How does a small helical protein hold on to a surface where oily side chains sit among charged and polar ones? Covering the hydrocarbon sheds water favorably, but any charge covered along with it needs a new partner. That is the problem posed by this largely helical site on a terminase from Bacillales.

The target sequence, which may be a single domain of the protein: MAETNRDALRSMIETDLSAQLKDNKVTGHHFEDLLQDYLSLWDLKCKLIDDIKRNGIQVSGMHGPKSNPSIGDLHKTNDRMIKILDALGLKASPVEQDDGSKKKRSSNELI

The starting minibinder, 66 residues long: MSSSSSSAANIAYRAMAESLIEVAEEMSDEDVKKVLANVAKSTLEAIEDGDEEAEEFKERLRKILS

Co-folded model of the target and the binder:
């Protein structure tokens, strides 16, 4: 159920990001490497989620329960995925938002 | 038919959040639900306002965290 949806989401993201990079003429090994890193982190994220589902937020230690290290790794992985999307320049460019137009401009997304 | 009028990054952020929220909704372990929901919350904060699909995920997230 959730596993099947993850595969569909992964494929949707890969297809969509690849198409948008091509449309914006954002090609080259740097951007392809970032996309591959994103997809690898997606796979790692799913493994970390599964570990937390299976083992919970605490695992057995010598002196009683200890924090599951996958929790910290999940946060780190998720943060890195967000940063990769930002580095790919795929955050919304200055789109006319109705929230007061305090826009973040990512004019450096190609570097 | 394409919904590509939305930002590309929003599509990816929604997928990242969706994968976490679906698992959190399936779990009965309250502590696990909260961990997954908090990661999804961080992801959704990267989305620009006005994305209706993201608002649905934010609402599902609020139910998990309530």
């Amino acid at each position: 159920m959730a596993e099947t949806n993850r595969d569909a989401l992964r494929s949707m993201i890969e297809t969509d990001l690849s198409a948008q990079l091509k449309d914006n003429k954002v090609t080259g090994h740097h951007f392809e490497d970032l996309l591959q890193d994103y997809l690898s982190l997606w796979d790692l994220k799913c493994k970390l989620i599964d570990d937390i589902k299976r083992n919970g937020i605490q695992v057995s230690g010598m002196h009683g329960p200890k924090s599951n290290p996958s929790i910290g790794d999940l946060h780190k992985t998720n943060d890195r995925m967000i940063k990769i999307l930002d580095a790919l320049g795929l955050k919304a460019s200055p789109v006319e938002q109705d929230d007061g137009s305090k826009k973040k401009r990512s004019s450096n997304e190609l570097i | 038919m394409s919904s590509s009028s939305s930002s590309a990054a929003n599509i990816a952020y929604r997928a990242m959040a969706e994968s976490l929220i679906e698992v959190a909704e399936e779990m009965s372990d309250e502590d696990v639900k909260k961990v997954l929901a908090n990661v999804a919350k961080s992801t959704l904060e990267a989305i620009e306002d006005g994305d209706e699909e993201a608002e649905e995920f934010k609402e599902r997230l609020r139910k998990i965290l309530s």

All structures and binding effects here are predicted by computation, and none is measured. Each variant is made from the best design so far, the working design, and compared with it.

What happens with S19V and L20D in the binder's first helix? The variant ranks far lower. Binder Ser19 originally touches target Trp42 and hydrogen-bonds to target Lys45, while binder Leu20 rests on target Ile49. No reliable binding arrangement emerges afterward, plausibly because aspartate brings a charge to an oily contact.

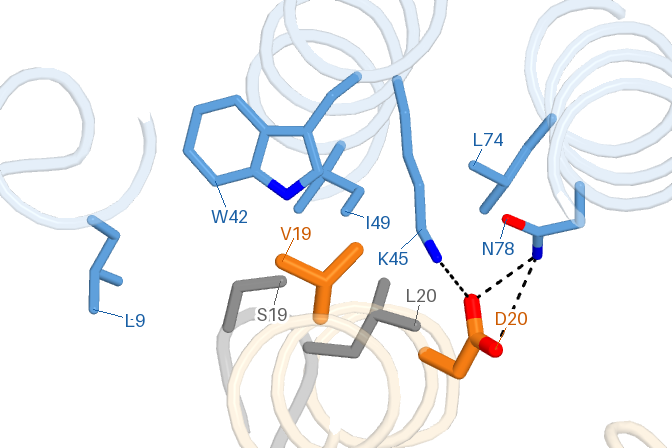
L20D and S19V near target Trp42, Lys45 and Ile49, with old side chains gray, new ones orange and target residues blue. Each close-up shows one of several predicted models, with close polar atoms joined by dashes; only those that persist from model to model count as bonds in the text.

How do Y13K, L20D and F57L fare? They are predicted to diminish binding sharply. Binder Tyr13 normally covers target Ile82 and Leu85, so two hydrophobic contacts receive charges at once, which may be why the complex becomes uncertain. Binder Phe57, in the third helix, has no lasting target contact to lose.

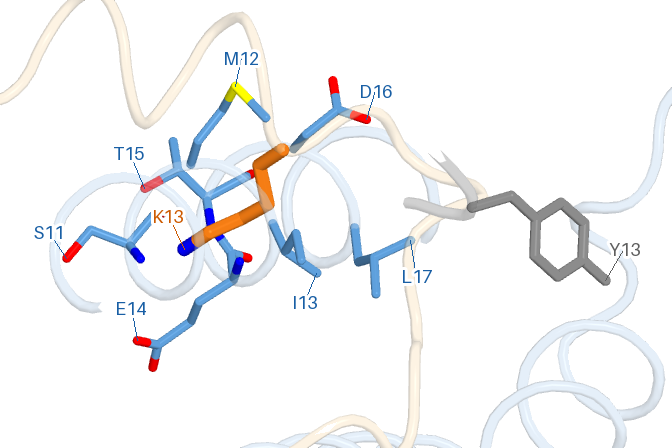
Y13K, laid onto the earlier design's pose, with target Met12, Ile13 and Asp16.

What about A15M with the loop mutation D49S? This variant ranks lower. Binder Met15 keeps alanine's contacts with target Leu9 and Ile13 and adds Met12, but binder Glu18 and Ser19 lose theirs. The longer side chain may nudge the helix away. Binder position 49 stays out of the interface.

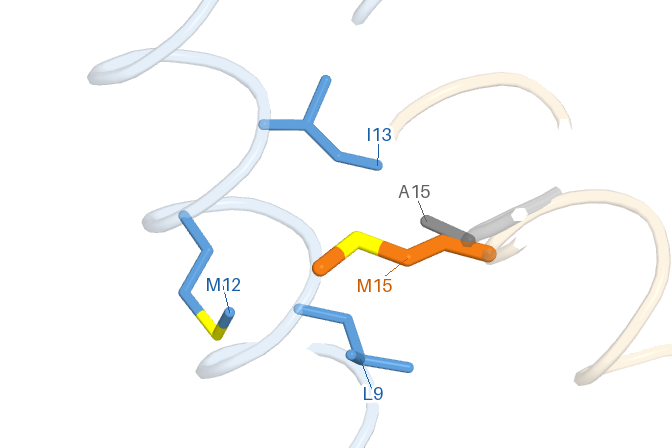
A15M beside target Leu9, Met12 and Ile13.

Where do A12M, L20F and D49N land? They rank far lower, with no dependable placement of the binder. Its Ala12 and Leu20 originally meet target Leu85 and Ile49, respectively. Both replacements are hydrophobic but bigger, so crowding is a reasonable guess.

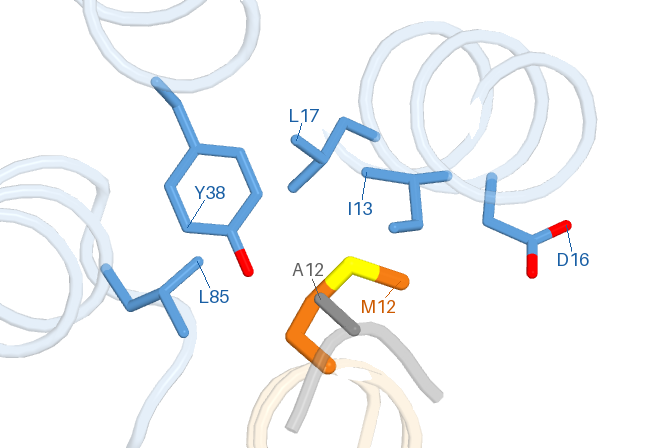
A12M among target Ile13, Tyr38 and Leu85.

What comes of E18A, E26H and L36Y? The trio is predicted to diminish binding greatly. In the working design, binder Glu18 lies against target Leu9, binder Glu26 only grazes the target, and the second helix's Leu36 meets target Ile49. Tyrosine may be too bulky there, though the new complex is too uncertain to tell.

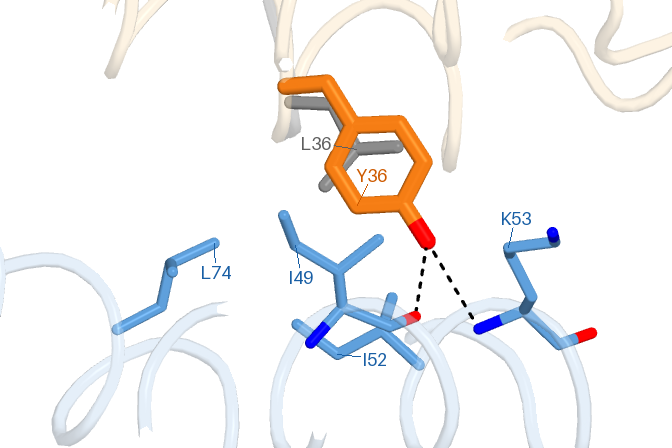
L36Y with target Ile49, Ile52 and Leu74.

And Y13K paired with L20G? The pair ranks far lower and yields no convincing complex. Glycine removes the side chain that covers target Ile49 and tends to loosen helices, while lysine probably substitutes poorly for a ring against target Ile82 and Leu85.

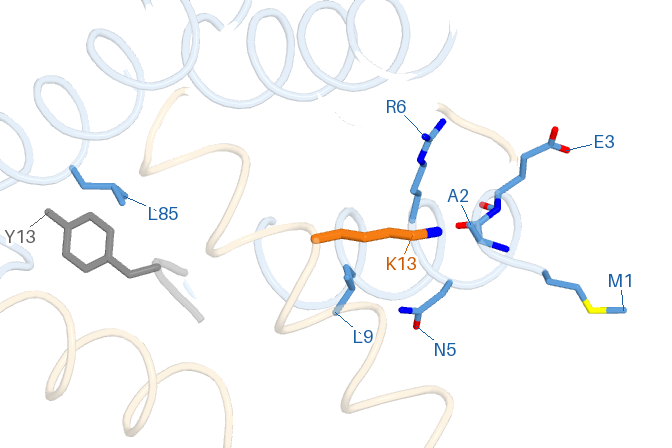
Y13K, overlaid on the earlier design's pose, with target Asn5, Arg6, Leu9 and Leu85.

How does the binder take V23Y, E26M and L36V? It ranks far lower, and its position becomes unclear. Binder Val23 normally fits against target Ile49 and Lys53, with binder Leu36 reaching the same isoleucine. Enlarging one while shrinking the other may spoil that shared fit.

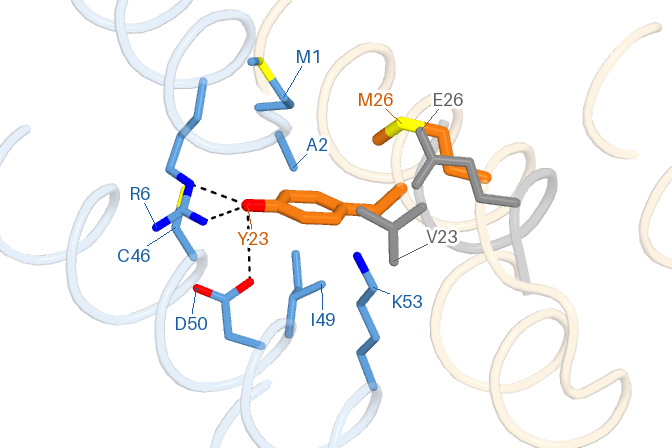
V23Y and E26M near target Arg6, Ile49 and Lys53.

What do I11K and S19V do together? They are predicted to boost binding, and both enter the working design. Binder Ile11 leans on target Met12 and Asp16, whereas lysine forms a salt bridge with that aspartate, a natural match for an acidic neighbor. Binder Val19 gives up the hydrogen bond to target Lys45 but stays against target Trp42, offering the ring a nonpolar surface. Since valine is acceptable here, L20D looks like the main liability in the first variant.

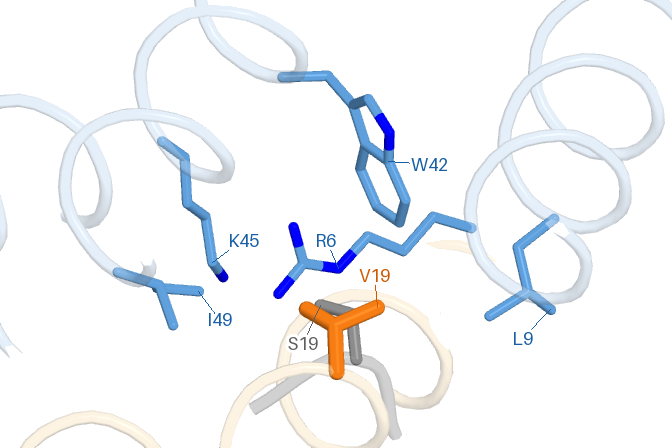
S19V beside target Trp42 and Lys45.

What is the effect of three aspartates, L20D, E22D and E55D? The variant ranks far lower, with no trustworthy arrangement. In the working design, binder Leu20 now touches target Lys45, Ile49 and Leu74, a mostly oily setting where a carboxylate would probably be costly. Binder Glu22 has a hydrogen bond to target Asn5 at stake, while binder Glu55 has no steady partner on the target.

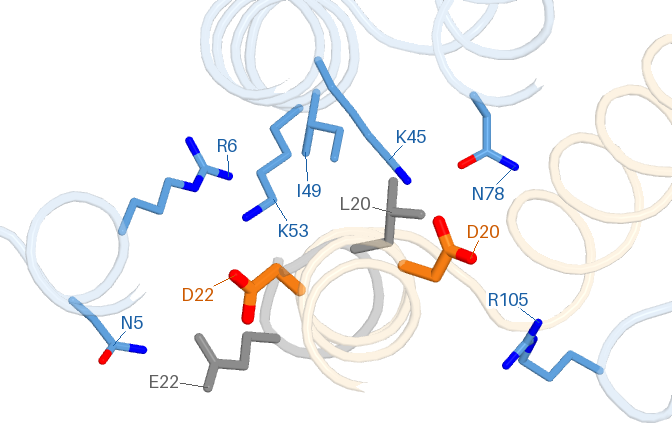
L20D and E22D with target Asn5, Lys45 and Ile49.

How about M16E, L20W and E22T? These are predicted to diminish binding substantially. Binder Met16 nestles among target Tyr38, Trp42 and Met81; glutamate hydrogen-bonds to that tyrosine but leaves the methionine. Binder Trp20 spreads toward target Arg6, Trp42 and Cys46, and binder Thr22 loses target Asn5. The whole binder shifts, giving up contacts with target Ile82 and Leu85, so the new interactions seem to come at the expense of the overall fit.

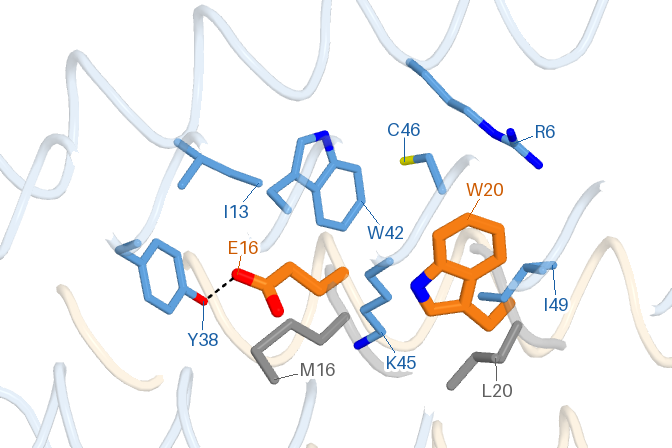
M16E and L20W among target Tyr38, Trp42, Lys45 and Ile49.

What follows from V23M, M27R and V32A? The variant ranks far lower and cannot be placed with confidence. Binder Val23 and the loop residue Met27 originally touch target Lys53, and binder Val32 meets target Ile52 and Gly56. Arginine could repel the lysine, methionine could crowd it, and alanine could leave a gap.

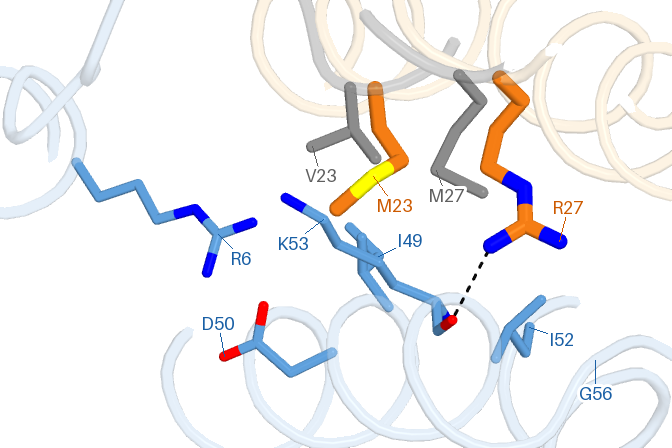
V23M and M27R near target Ile49, Ile52 and Lys53.

Where do S6K, A46H and E48P leave things? The variant ranks higher and becomes the working design. In the binder's second helix, Ala46 hardly reaches target Ile82, but histidine settles against it. Binder Pro48, in a loop, meets target Ala92, Ser93 and Pro94, where glutamate has no lasting contact. Binder Asn10 also gains a hydrogen bond to the backbone of target Ser93, while binder Lys6 stays free. A broader interface may explain the gain, though no single mutation can claim it.

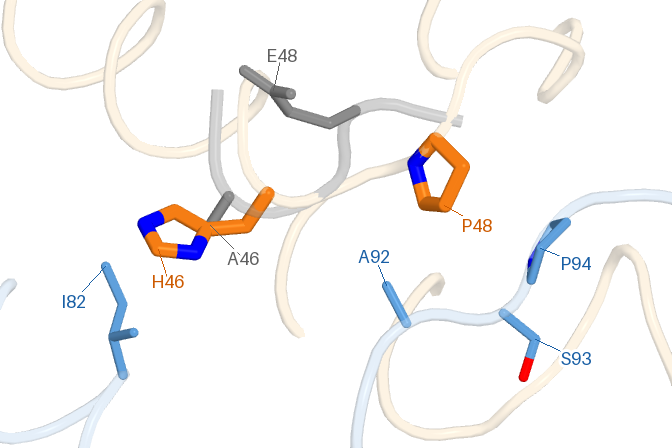
E48P and A46H with target Ile82, Ala92, Ser93 and Pro94.

What about two aromatic replacements, Y13W and V23F? They are predicted to diminish binding steeply, leaving no clear complex. Binder Tyr13 covers target Ile82, Leu85 and Ala92 in the working design, and binder Val23 sits on target Ile49 and Lys53. Either spot may lack room for a larger side chain.

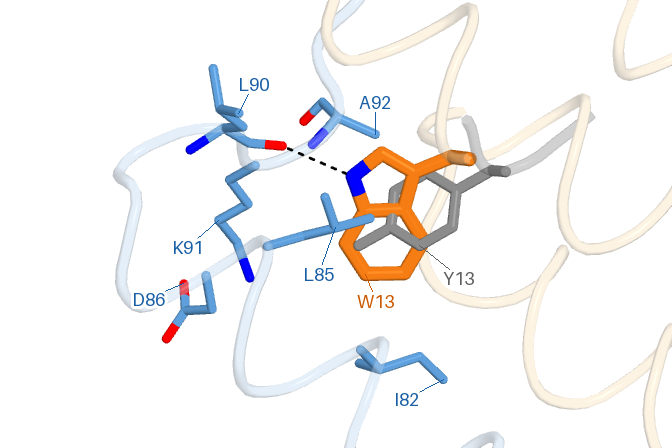
Y13W near target Ile82, Leu85 and Ala92.

How do V39A and D51S compare? They rank lower. Binder Val39 presses on target Leu74, His75 and Asn78, which alanine only brushes, and binder Ala9 and Asn10 lose contacts too. Because the binder's loop position 51 has no steady target contact either way, lost packing at 39 is the likelier cause.

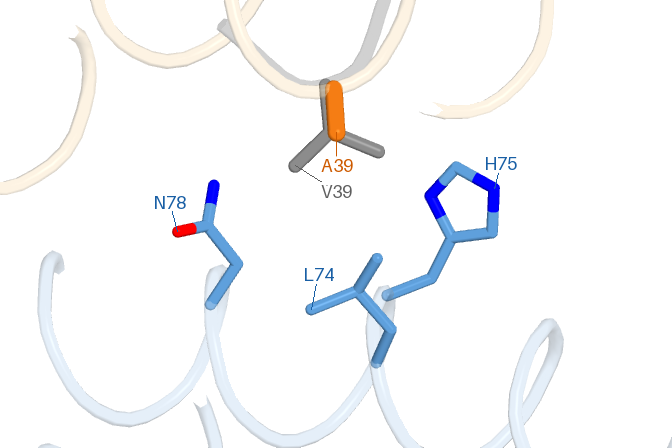
V39A facing target Leu74, His75 and Asn78.

What do M1S, S5A and E18L bring? They are predicted to boost binding, and all three are carried forward. Binder Ser1 now skims target Asp23, and binder Ala5 skims target Gln20 and Leu90. Binder Leu18 loses glutamate's hydrogen bond to target Asn5 and only grazes target Leu9, while binder Asn10 lets go of target Ala92 and Ser93. These contacts do not explain the gain, although alanine's preference for helices might contribute.

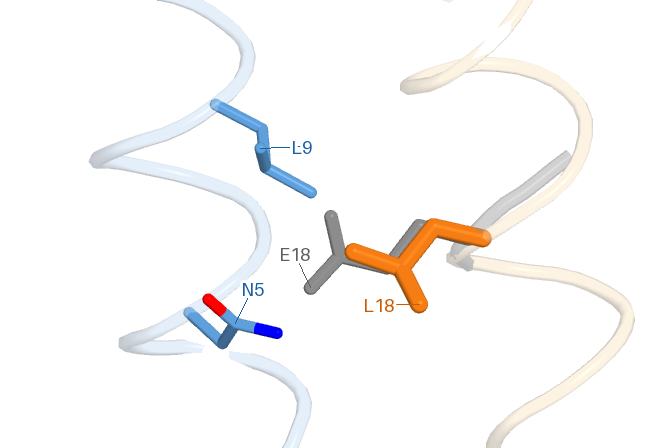
E18L beside target Asn5 and Leu9.

What happens with Y13L, L20D and E22D? The variant ranks far lower, without a credible binding arrangement. Leucine keeps binder position 13 hydrophobic, as target Ile82 and Leu85 would seem to prefer, so suspicion again falls on the aspartate replacing binder Leu20 beside target Ile49 and Leu74.

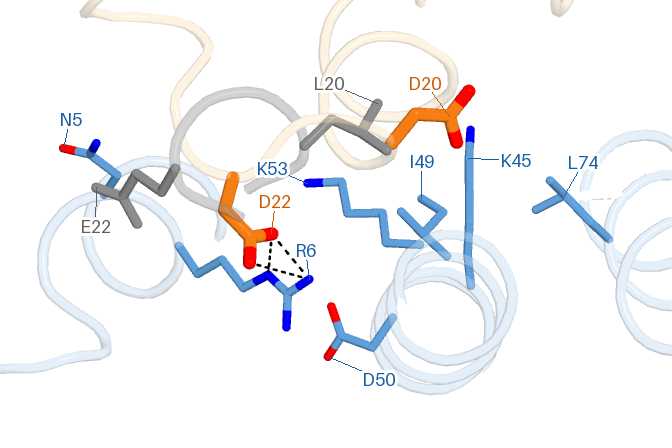
L20D and E22D near target Asn5, Lys45, Ile49 and Leu74.

And S3A, E22D and S42T? Predicted binding is essentially unchanged, and the working design stays as it is. The shorter binder Asp22 loses the hydrogen bond to target Asn5, binder Ala8 slips off target Gln20, and binder positions 3 and 42 remain unengaged. That hydrogen bond appears dispensable, which further implicates L20D in the variants carrying both aspartates.

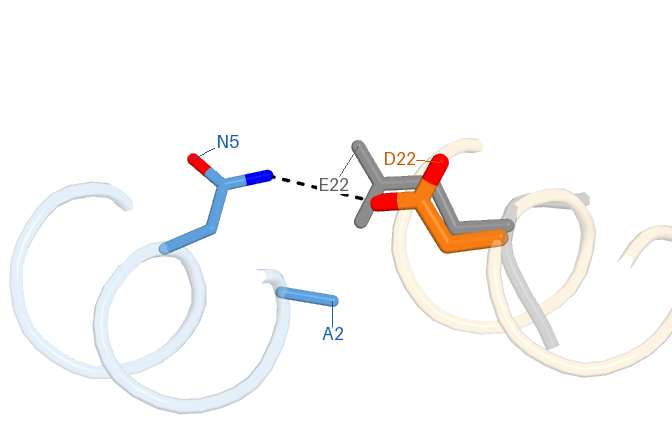
E22D with target Ala2 and Asn5.

The best design overall carries M1S, S5A, S6K, I11K, E18L, S19V, A46H and E48P. It ranks far higher than the start, and its interface is predicted with confidence.

Its sequence: SSSSAKSAANKAYRAMALVLIEVAEEMSDEDVKKVLANVAKSTLEHIPDGDEEAEEFKERLRKILS

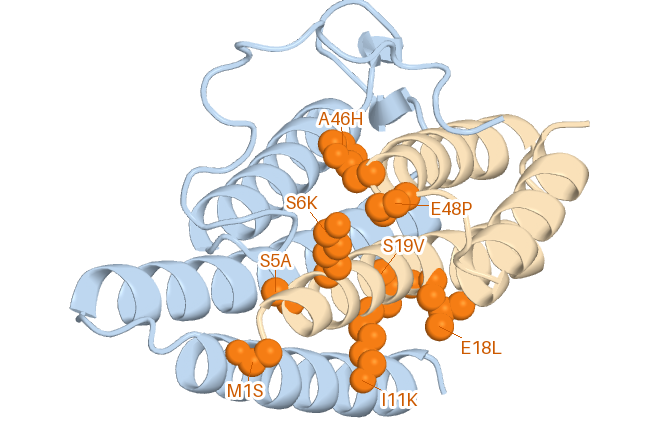
The final complex, with the target pale blue, the binder pale orange and side chains that differ from the start as orange spheres.

So what does this target want? The predictions favor a closely fitted hydrophobic face across two binder helices. On the first, Ala12 and Tyr13 cover target Leu85, Met16 and Val19 meet target Trp42, and Leu20 and Val23 flank target Ile49. On the second, Val32, Val35 and Val39 meet target Ile52, Ile71 and Leu74, respectively. Around that face, the favored design pairs binder Lys11 with target Asp16, binder Glu26 with target Lys53, and binder Thr43 with target Asn78, while binder His46 extends the packing over target Ile82.

The predictions disfavor variants that put charge at binder positions 13, 16 or 20, add bulk at 12, 15, 20 or 23, or trim the side chains at 20 or 39. These mutations all come with others, so individual blame is an inference. The most consistent lesson is to keep binder Leu20 and Val23, since every variant that replaces either ranks far lower.